Designing a minibinder against type III pantothenate kinase

A methionine lies within reach of a binder on a helical surface of type III pantothenate kinase from Sutterellaceae, its flexible, oily side chain sharing the site with valines and several polar and charged residues. The enzyme phosphorylates pantothenate at the start of coenzyme A synthesis.

The target sequence is MQALKRTYLIDIGNSALKWAEATTPQNTGVITYGDMVMLAEQVRDFYRHQRPELIYACTVAHSVIASTVQQVCERTRIELLGSQREFNGAFHVVNHYDDYTKLGPDRWYAALGAVSKHPDENLLIVQMGTALTADSIICRGEGEYEYLGGRIAPGPTMMFKSLQQGTARLHVPSGTYQTFPQNSSDGISTGITDCVRGFISGGLEAMGNEAKPKLVITGGAAHYYEKAFRQYFPDYLIEDNLVITGLSLRIRSENEE

The starting minibinder, 63 residues long, is MIENLSPEEKIELIKEYLENGPTISQVKQAFALAQEVGKEDIDSEELKELTALAVRVFFKATD

Here is the predicted structure of the unmutated complex.
């Protein structure tokens, strides 16, 4: 059966798009777009080189971004996947969000991906993208898991940009983390790092020491904070492509029926 | 200034930019306006049609 031939998994965000071929996950890429022209041009390059026949995508992006991807991939069948009330496949996850359709699908599929990569663990999954999110998974044993909920804050880039918009024309370069920063660039970099750390600490504290959650961090900005994370969270894990892994799990679970 | 336009005014400007053999600069401006309108949760059907038109015109102009 050729159901997965030229099948691609795509996570469409507001500032970046991540893709992978479903049967060849090493064939993967990231498209970052500062404007709609960059998006259109790079998606066309993807379309022409990968020649997708079927795309399974999740999106938290504004409708114009998702529509542009659909229009550029004009002959490709695109299936948009939302969050689920539960996942049944290699393991079982129950979604306790009040309205599961309101949970960002990137958060749901990253949670599935994280469970797959770190089985039998309680997890705090932190995504460092356009938004900063932290989502809690509890393992109940025997392949049973519960998604309990999660936190949302602006991501580091959004925090930085908000300072440039909120006060006159701040055109400061990126700074460095300092114990006592003595210029605006270092002050902003230090403060944002502290906000990210506090956000993660709050999520871990909510799960409690007895749960001993594994901290799993993903997203475009994660590597920039690796030093700070090792100091405060020495056992944290970095994972790439959790959303893509979760999408793969879902399409495999549906093909087993 | 363009940022002071209502979403409806931006939609009309997108239509004007995409008429009658637009320049690449006009297509880029139409894309930027479409993105701004999309952030304001405007009726997406007309915006989807204009986005499709902008994509087709952009690639025709750059091929």

Every effect described here rests on how a structure prediction model rates the interface, so structures and outcomes alike are computed, not measured.

The methionine is target M36. From helix 2 of the binder, F31 and Q35 rest against it, while K28 meets target V37 and K39 meets target H62. From helix 3, L47 lies on target V64, T51 on target T68, and A52 and V55 on target Q71. Farther along, binder F58 and F59 cover the helix bearing target E41 and R44, and binder D63 forms a salt bridge with that arginine.

Step 1 makes the changes T51K and F59Y in helix 3, and the pair is predicted to weaken binding. Before, T51 touches target T68, and F59 sits among target A40, R44 and V72. Afterwards the model cannot place the binder with confidence. A long charged lysine or an added ring hydroxyl may be hard to accommodate, but their effects cannot be separated.

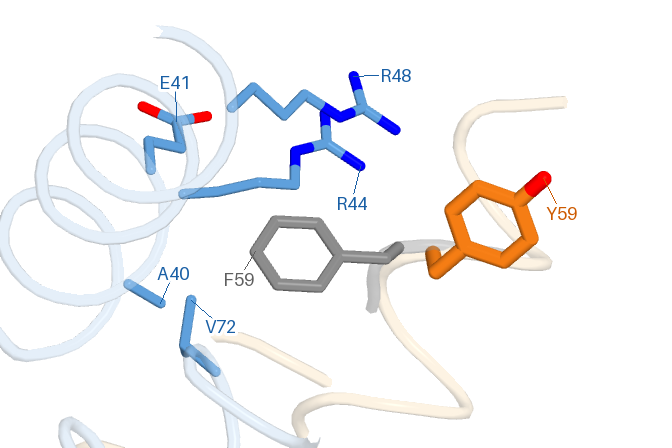
F59Y, with the variant overlaid on the earlier pose near target A40, R44 and V72; the old side chain is gray, the new one orange and target residues blue. The close-ups each come from a single predicted structure, whose polar contacts are dashed; some don't hold up in repeat predictions, and the text doesn't count them.

Step 2 tries V55A alone, which scores below the starting design. The valine packs against target Q71 from the middle of helix 3, and the alanine variant has no reliable pose. Removing two methyl groups probably leaves a gap between the helices.

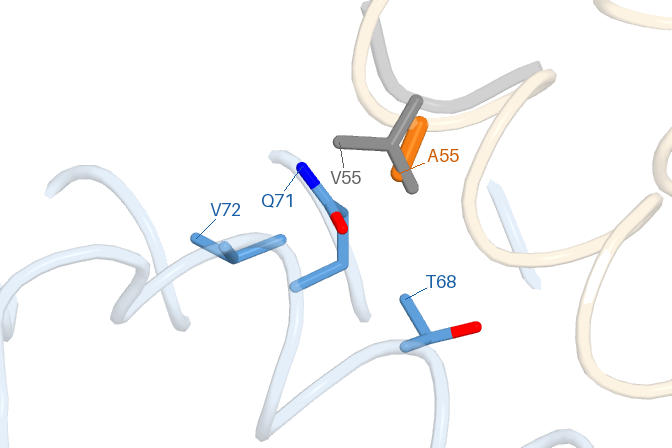
V55A beside target T68, Q71 and V72.

Step 3 combines A34V and F58H, and the modelled interaction stays about the same. On helix 2, valine packs against target V64, which alanine only grazed. On helix 3, histidine keeps the phenylalanine's contacts with target V37 and E41 and adds a hydrogen bond to E41. An exposed hydrogen bond competes with water, which may be why it brings no evident gain. Neither change is kept.

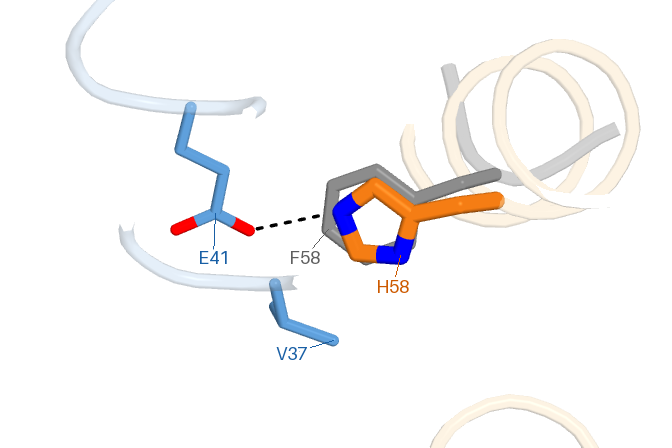
F58H beside target V37 and E41.

Step 4 introduces N4G, and predicted binding is essentially unchanged. This binder loop residue has no lasting contact with the target, so there is presumably little to lose, although the variant's placement is uncertain. The asparagine stays.

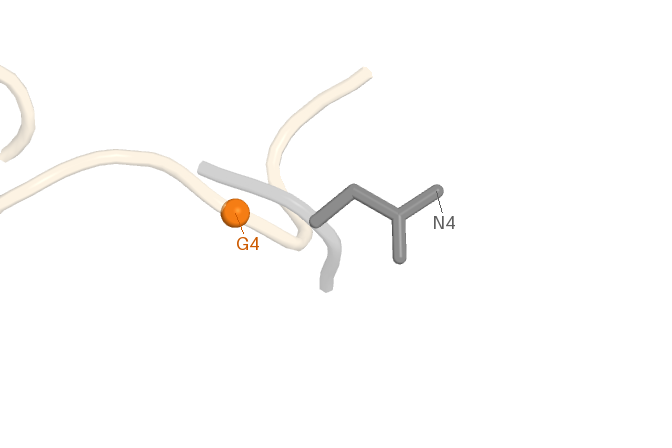
N4G, with no target residue near enough to draw.

Step 5 pairs A34V with V55A, and the modelled interaction gets weaker. The original residues lie by target V64 and Q71 respectively, and the variant has no dependable pose. Since V55A is unfavorable alone, it is the likelier cause, and enlarging binder position 34 does not make up for it.

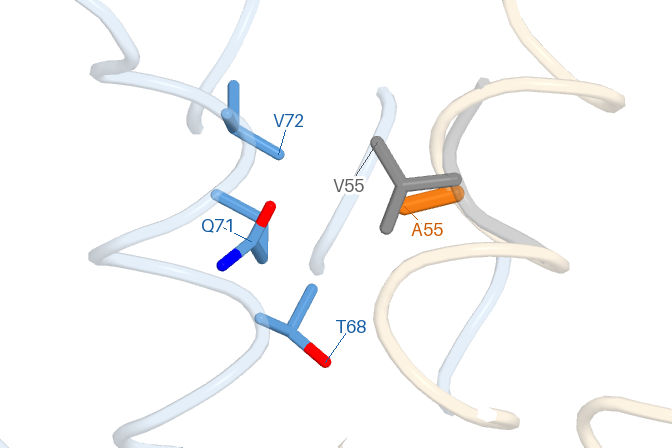
V55A, made together with A34V, near target T68, Q71 and V72.

Step 6 tests F59L, which scores about level with the starting design. Leucine keeps the packing on target R44 and V72, gives up target A40, and makes a backbone hydrogen bond with R44. Binder T62 also bonds to R44, while binder D63 moves its salt bridge to target R48. These gains and losses appear to cancel, and F59 is retained.

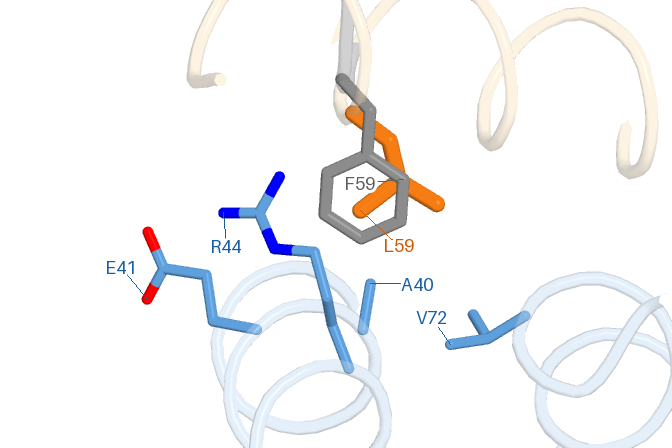
F59L among target A40, E41, R44 and V72.

In step 7, A34D with F59Y is predicted to weaken binding. No trustworthy pose remains, so the old contacts are the only guide. Aspartate would put a charge beside the nonpolar target V64, and tyrosine a hydroxyl near target A40 and V72. F59Y has now appeared in two unfavorable pairs, though never alone.

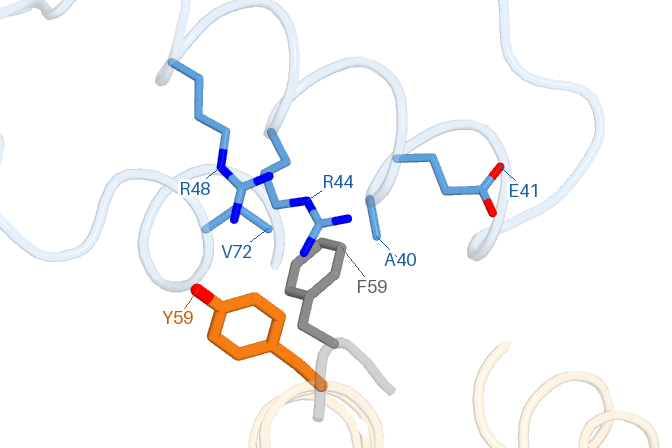
F59Y from the A34D pair, overlaid on the earlier pose near target A40, R44 and V72.

Step 8 brings in K39Y and V55N, and the variant scores below the starting design. K39 had leaned on target H62 and V55 on target Q71; where their replacements sit is unresolved. Asparagine is close to valine in size but polar, so it may pack poorly here, though the tyrosine could also be responsible.

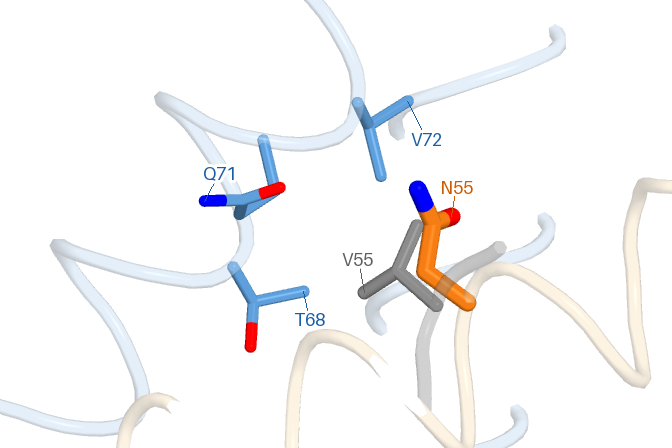
V55N near target T68, Q71 and V72.

Step 9 makes Q35M and E49R, which together are predicted to strengthen binding. On helix 2, glutamine touched only target M36, whereas methionine also reaches target H62, V64 and I65. A flexible nonpolar chain plausibly suits this largely hydrophobic patch better than an amide. Binder position 49 has no stable target contact before or after, so the contacts point to M35, although the charge reversal could act at a distance. Both changes enter the best design so far.

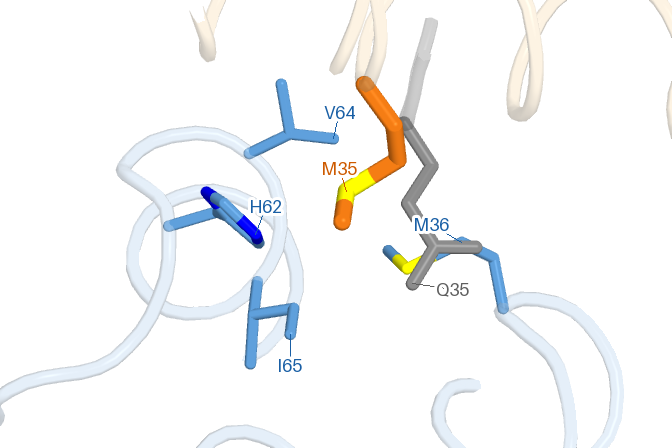
Q35M with target M36, H62, V64 and I65.

Step 10 adds F31R and D63L to that design, and the modelled interaction gets much weaker. The pair replaces the ring lying on target M36 with a charged group and removes the acid that paired with target R44. Either could be costly, and the binder no longer settles into a convincing position.

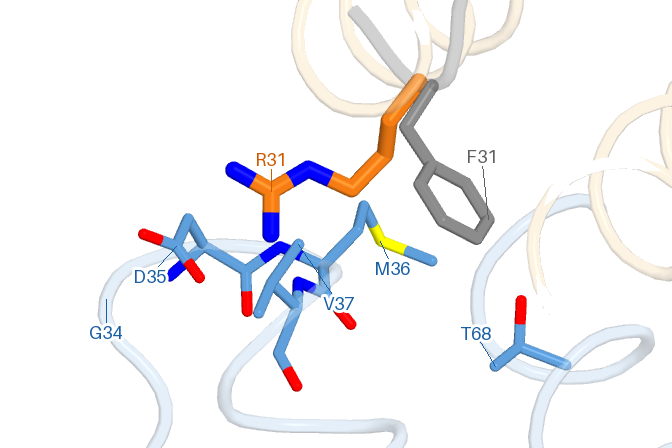
F31R, overlaid on the earlier pose near target D35, M36, V37 and T68.

Step 11, F31V with F59D, scores far below the best design so far. Again the pose is uncertain. Valine may be too short to cover target M36, while aspartate replaces a ring that spanned target A40, E41, R44 and V72. A nearby arginine does not guarantee a good home for an acid when the other neighbors are nonpolar or acidic themselves.

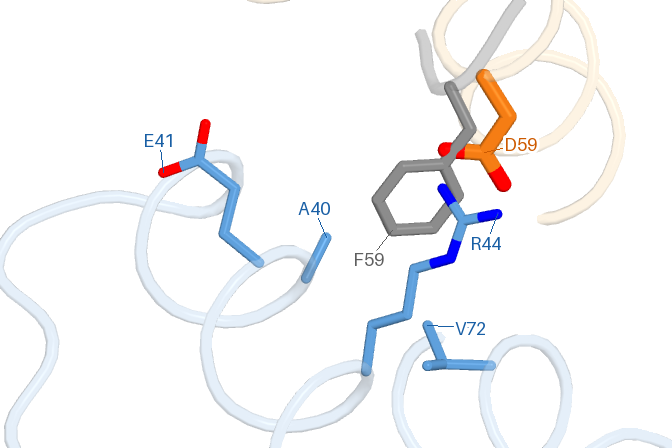
F59D, overlaid on the earlier pose among target A40, E41, R44 and V72.

Step 12 changes helix 3 with L47H and V55L, and predicted binding weakens. In the best design so far, L47 rests on target V64 and V55 on target T68; the variant cannot be placed reliably. Histidine may be too polar for the first spot, or leucine the wrong shape for the second.

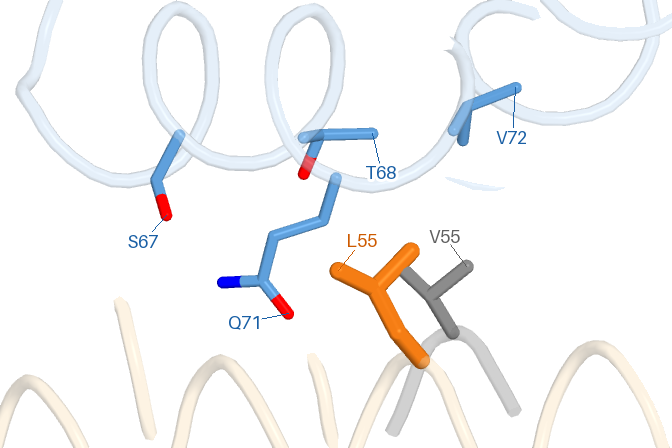
V55L near target S67, T68, Q71 and V72.

Step 13 tries F31M alone, and the modelled interaction gets much stronger. Phenylalanine packed on target M36, and methionine lies across both M36 and V37. The interface also shifts. Binder M35 gains target D35 but leaves H62 and V64, binder K48 and T51 reach target S63 and V64 respectively, and binder K28 leaves target V37. A flexible hydrophobic chain probably lets the helices settle in a way the rigid ring does not. F31M is carried forward.

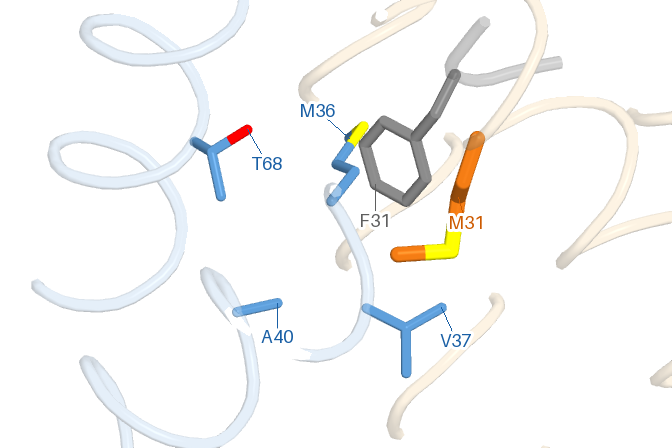
F31M with target M36, V37, A40 and T68.

Step 14 introduces A52Y, which is predicted to weaken binding greatly. Tyrosine still packs on target Q71 and even adds a backbone hydrogen bond with it. However, binder K48, T51 and V55 lose their contacts with target S63, S67 and T68. The bulky ring seems to prop helix 3 away from the target, so a local gain comes with losses along the helix.

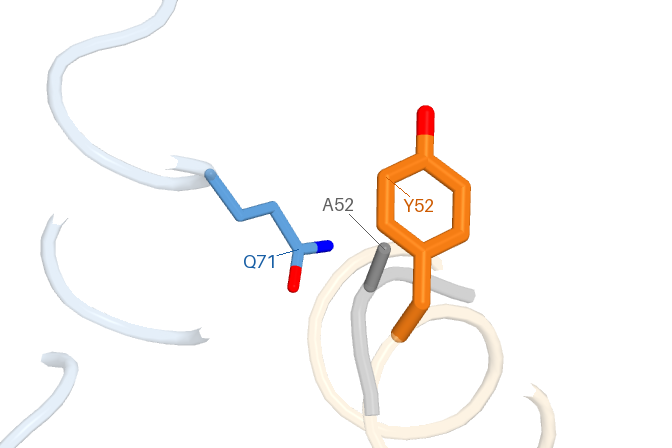
A52Y beside target Q71.

Step 15 combines K48R and K60E in helix 3, and the variant scores above the best design so far. The contacts do not readily explain this. Binder K48 packed on target S63, whereas the arginine only brushes target S67, and binder D43 now packs on S63. Position 60 has no persistent target contact in either form. Both changes are kept, with neither given the credit.

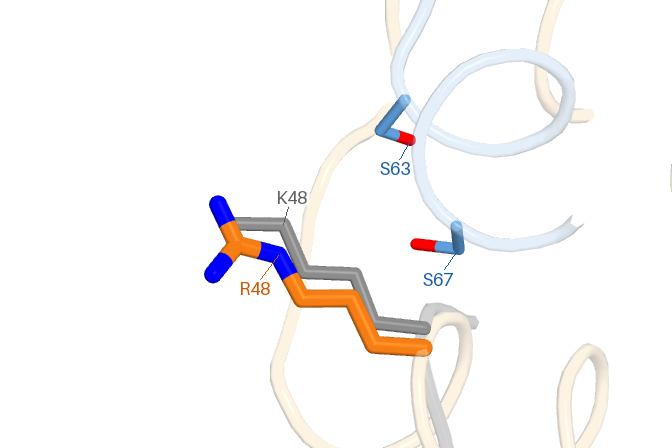
Binder K48R near target S63 and S67.

Step 16 tests A52V, and the modelled interaction gets weaker. Valine packs on target Q71 as alanine did, but binder I42 loses its backbone hydrogen bond with target S63. New contacts from binder D43 to S63 and from binder T51 to target M36 evidently do not compensate. Together with A52Y, this suggests that position 52 has little room, with the penalty growing with size.

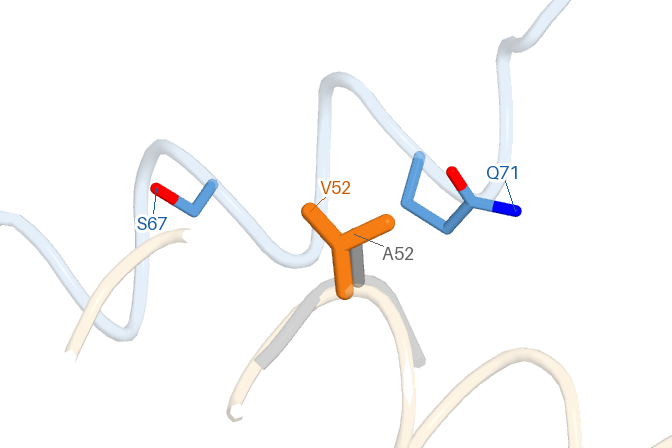
A52V beside target S67 and Q71.

Step 17 pairs R56L with F59L and scores far below the best design so far. Binder position 56 only grazes target Q71 with either side chain. L59 trades target A40 for V72, and the binder loses both the D63 salt bridge to target R44 and the I42 hydrogen bond to target S63. F59L broke the same bridge without penalty in step 6, where a replacement formed. The drop could therefore reflect R56L, the different surrounding design, or both.

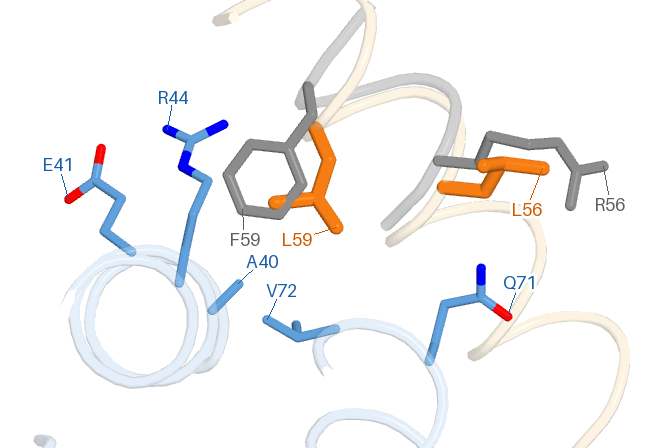
F59L and R56L with target A40, E41, R44, Q71 and V72.

The best design overall comes from step 15. It carries F31M, Q35M, K48R, E49R and K60E, scores far above the starting design, and has a confidently predicted interface.

Its sequence is MIENLSPEEKIELIKEYLENGPTISQVKQAMALAMEVGKEDIDSEELRRLTALAVRVFFEATD

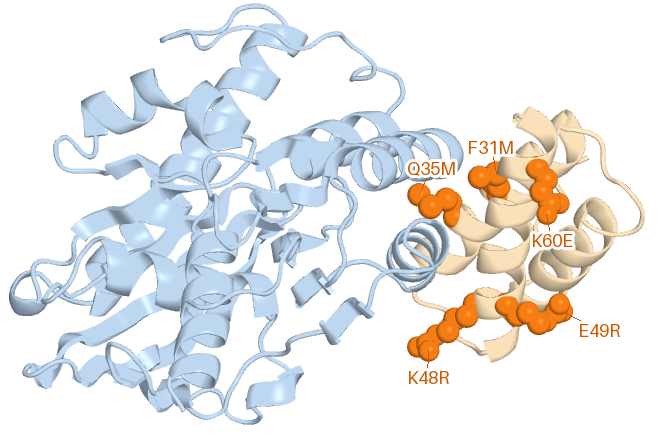
The whole final complex, with the target pale blue, the binder pale orange and side chains that differ from the start as orange spheres.

The predictions favor flexible hydrophobic side chains on binder helix 2, gathered around target M36. Methionine at position 31 has the clearest support, since that change was made alone. Methionine at 35, which also reaches target H62 and I65, is supported as part of a pair. The changes at 48, 49 and 60 accompany gains but have no clear role in the contacts.

On helix 3, the predictions favor keeping L47 and T51 against target V64, a small alanine at 52 beside target Q71, and valine at 55 against target T68 and Q71. They suit a ring at 58 over target V37 and E41, and a large nonpolar residue at 59, most safely phenylalanine, by target A40 and R44. At the edges, the best design keeps the backbone hydrogen bond from binder I42 to target S63 and the salt bridge from binder D63 to target R44. The clearest things to avoid are enlarging position 52 and shrinking position 55. Paired changes also argue, less directly, against charged or more polar side chains at 31, 34, 47, 55 and 59.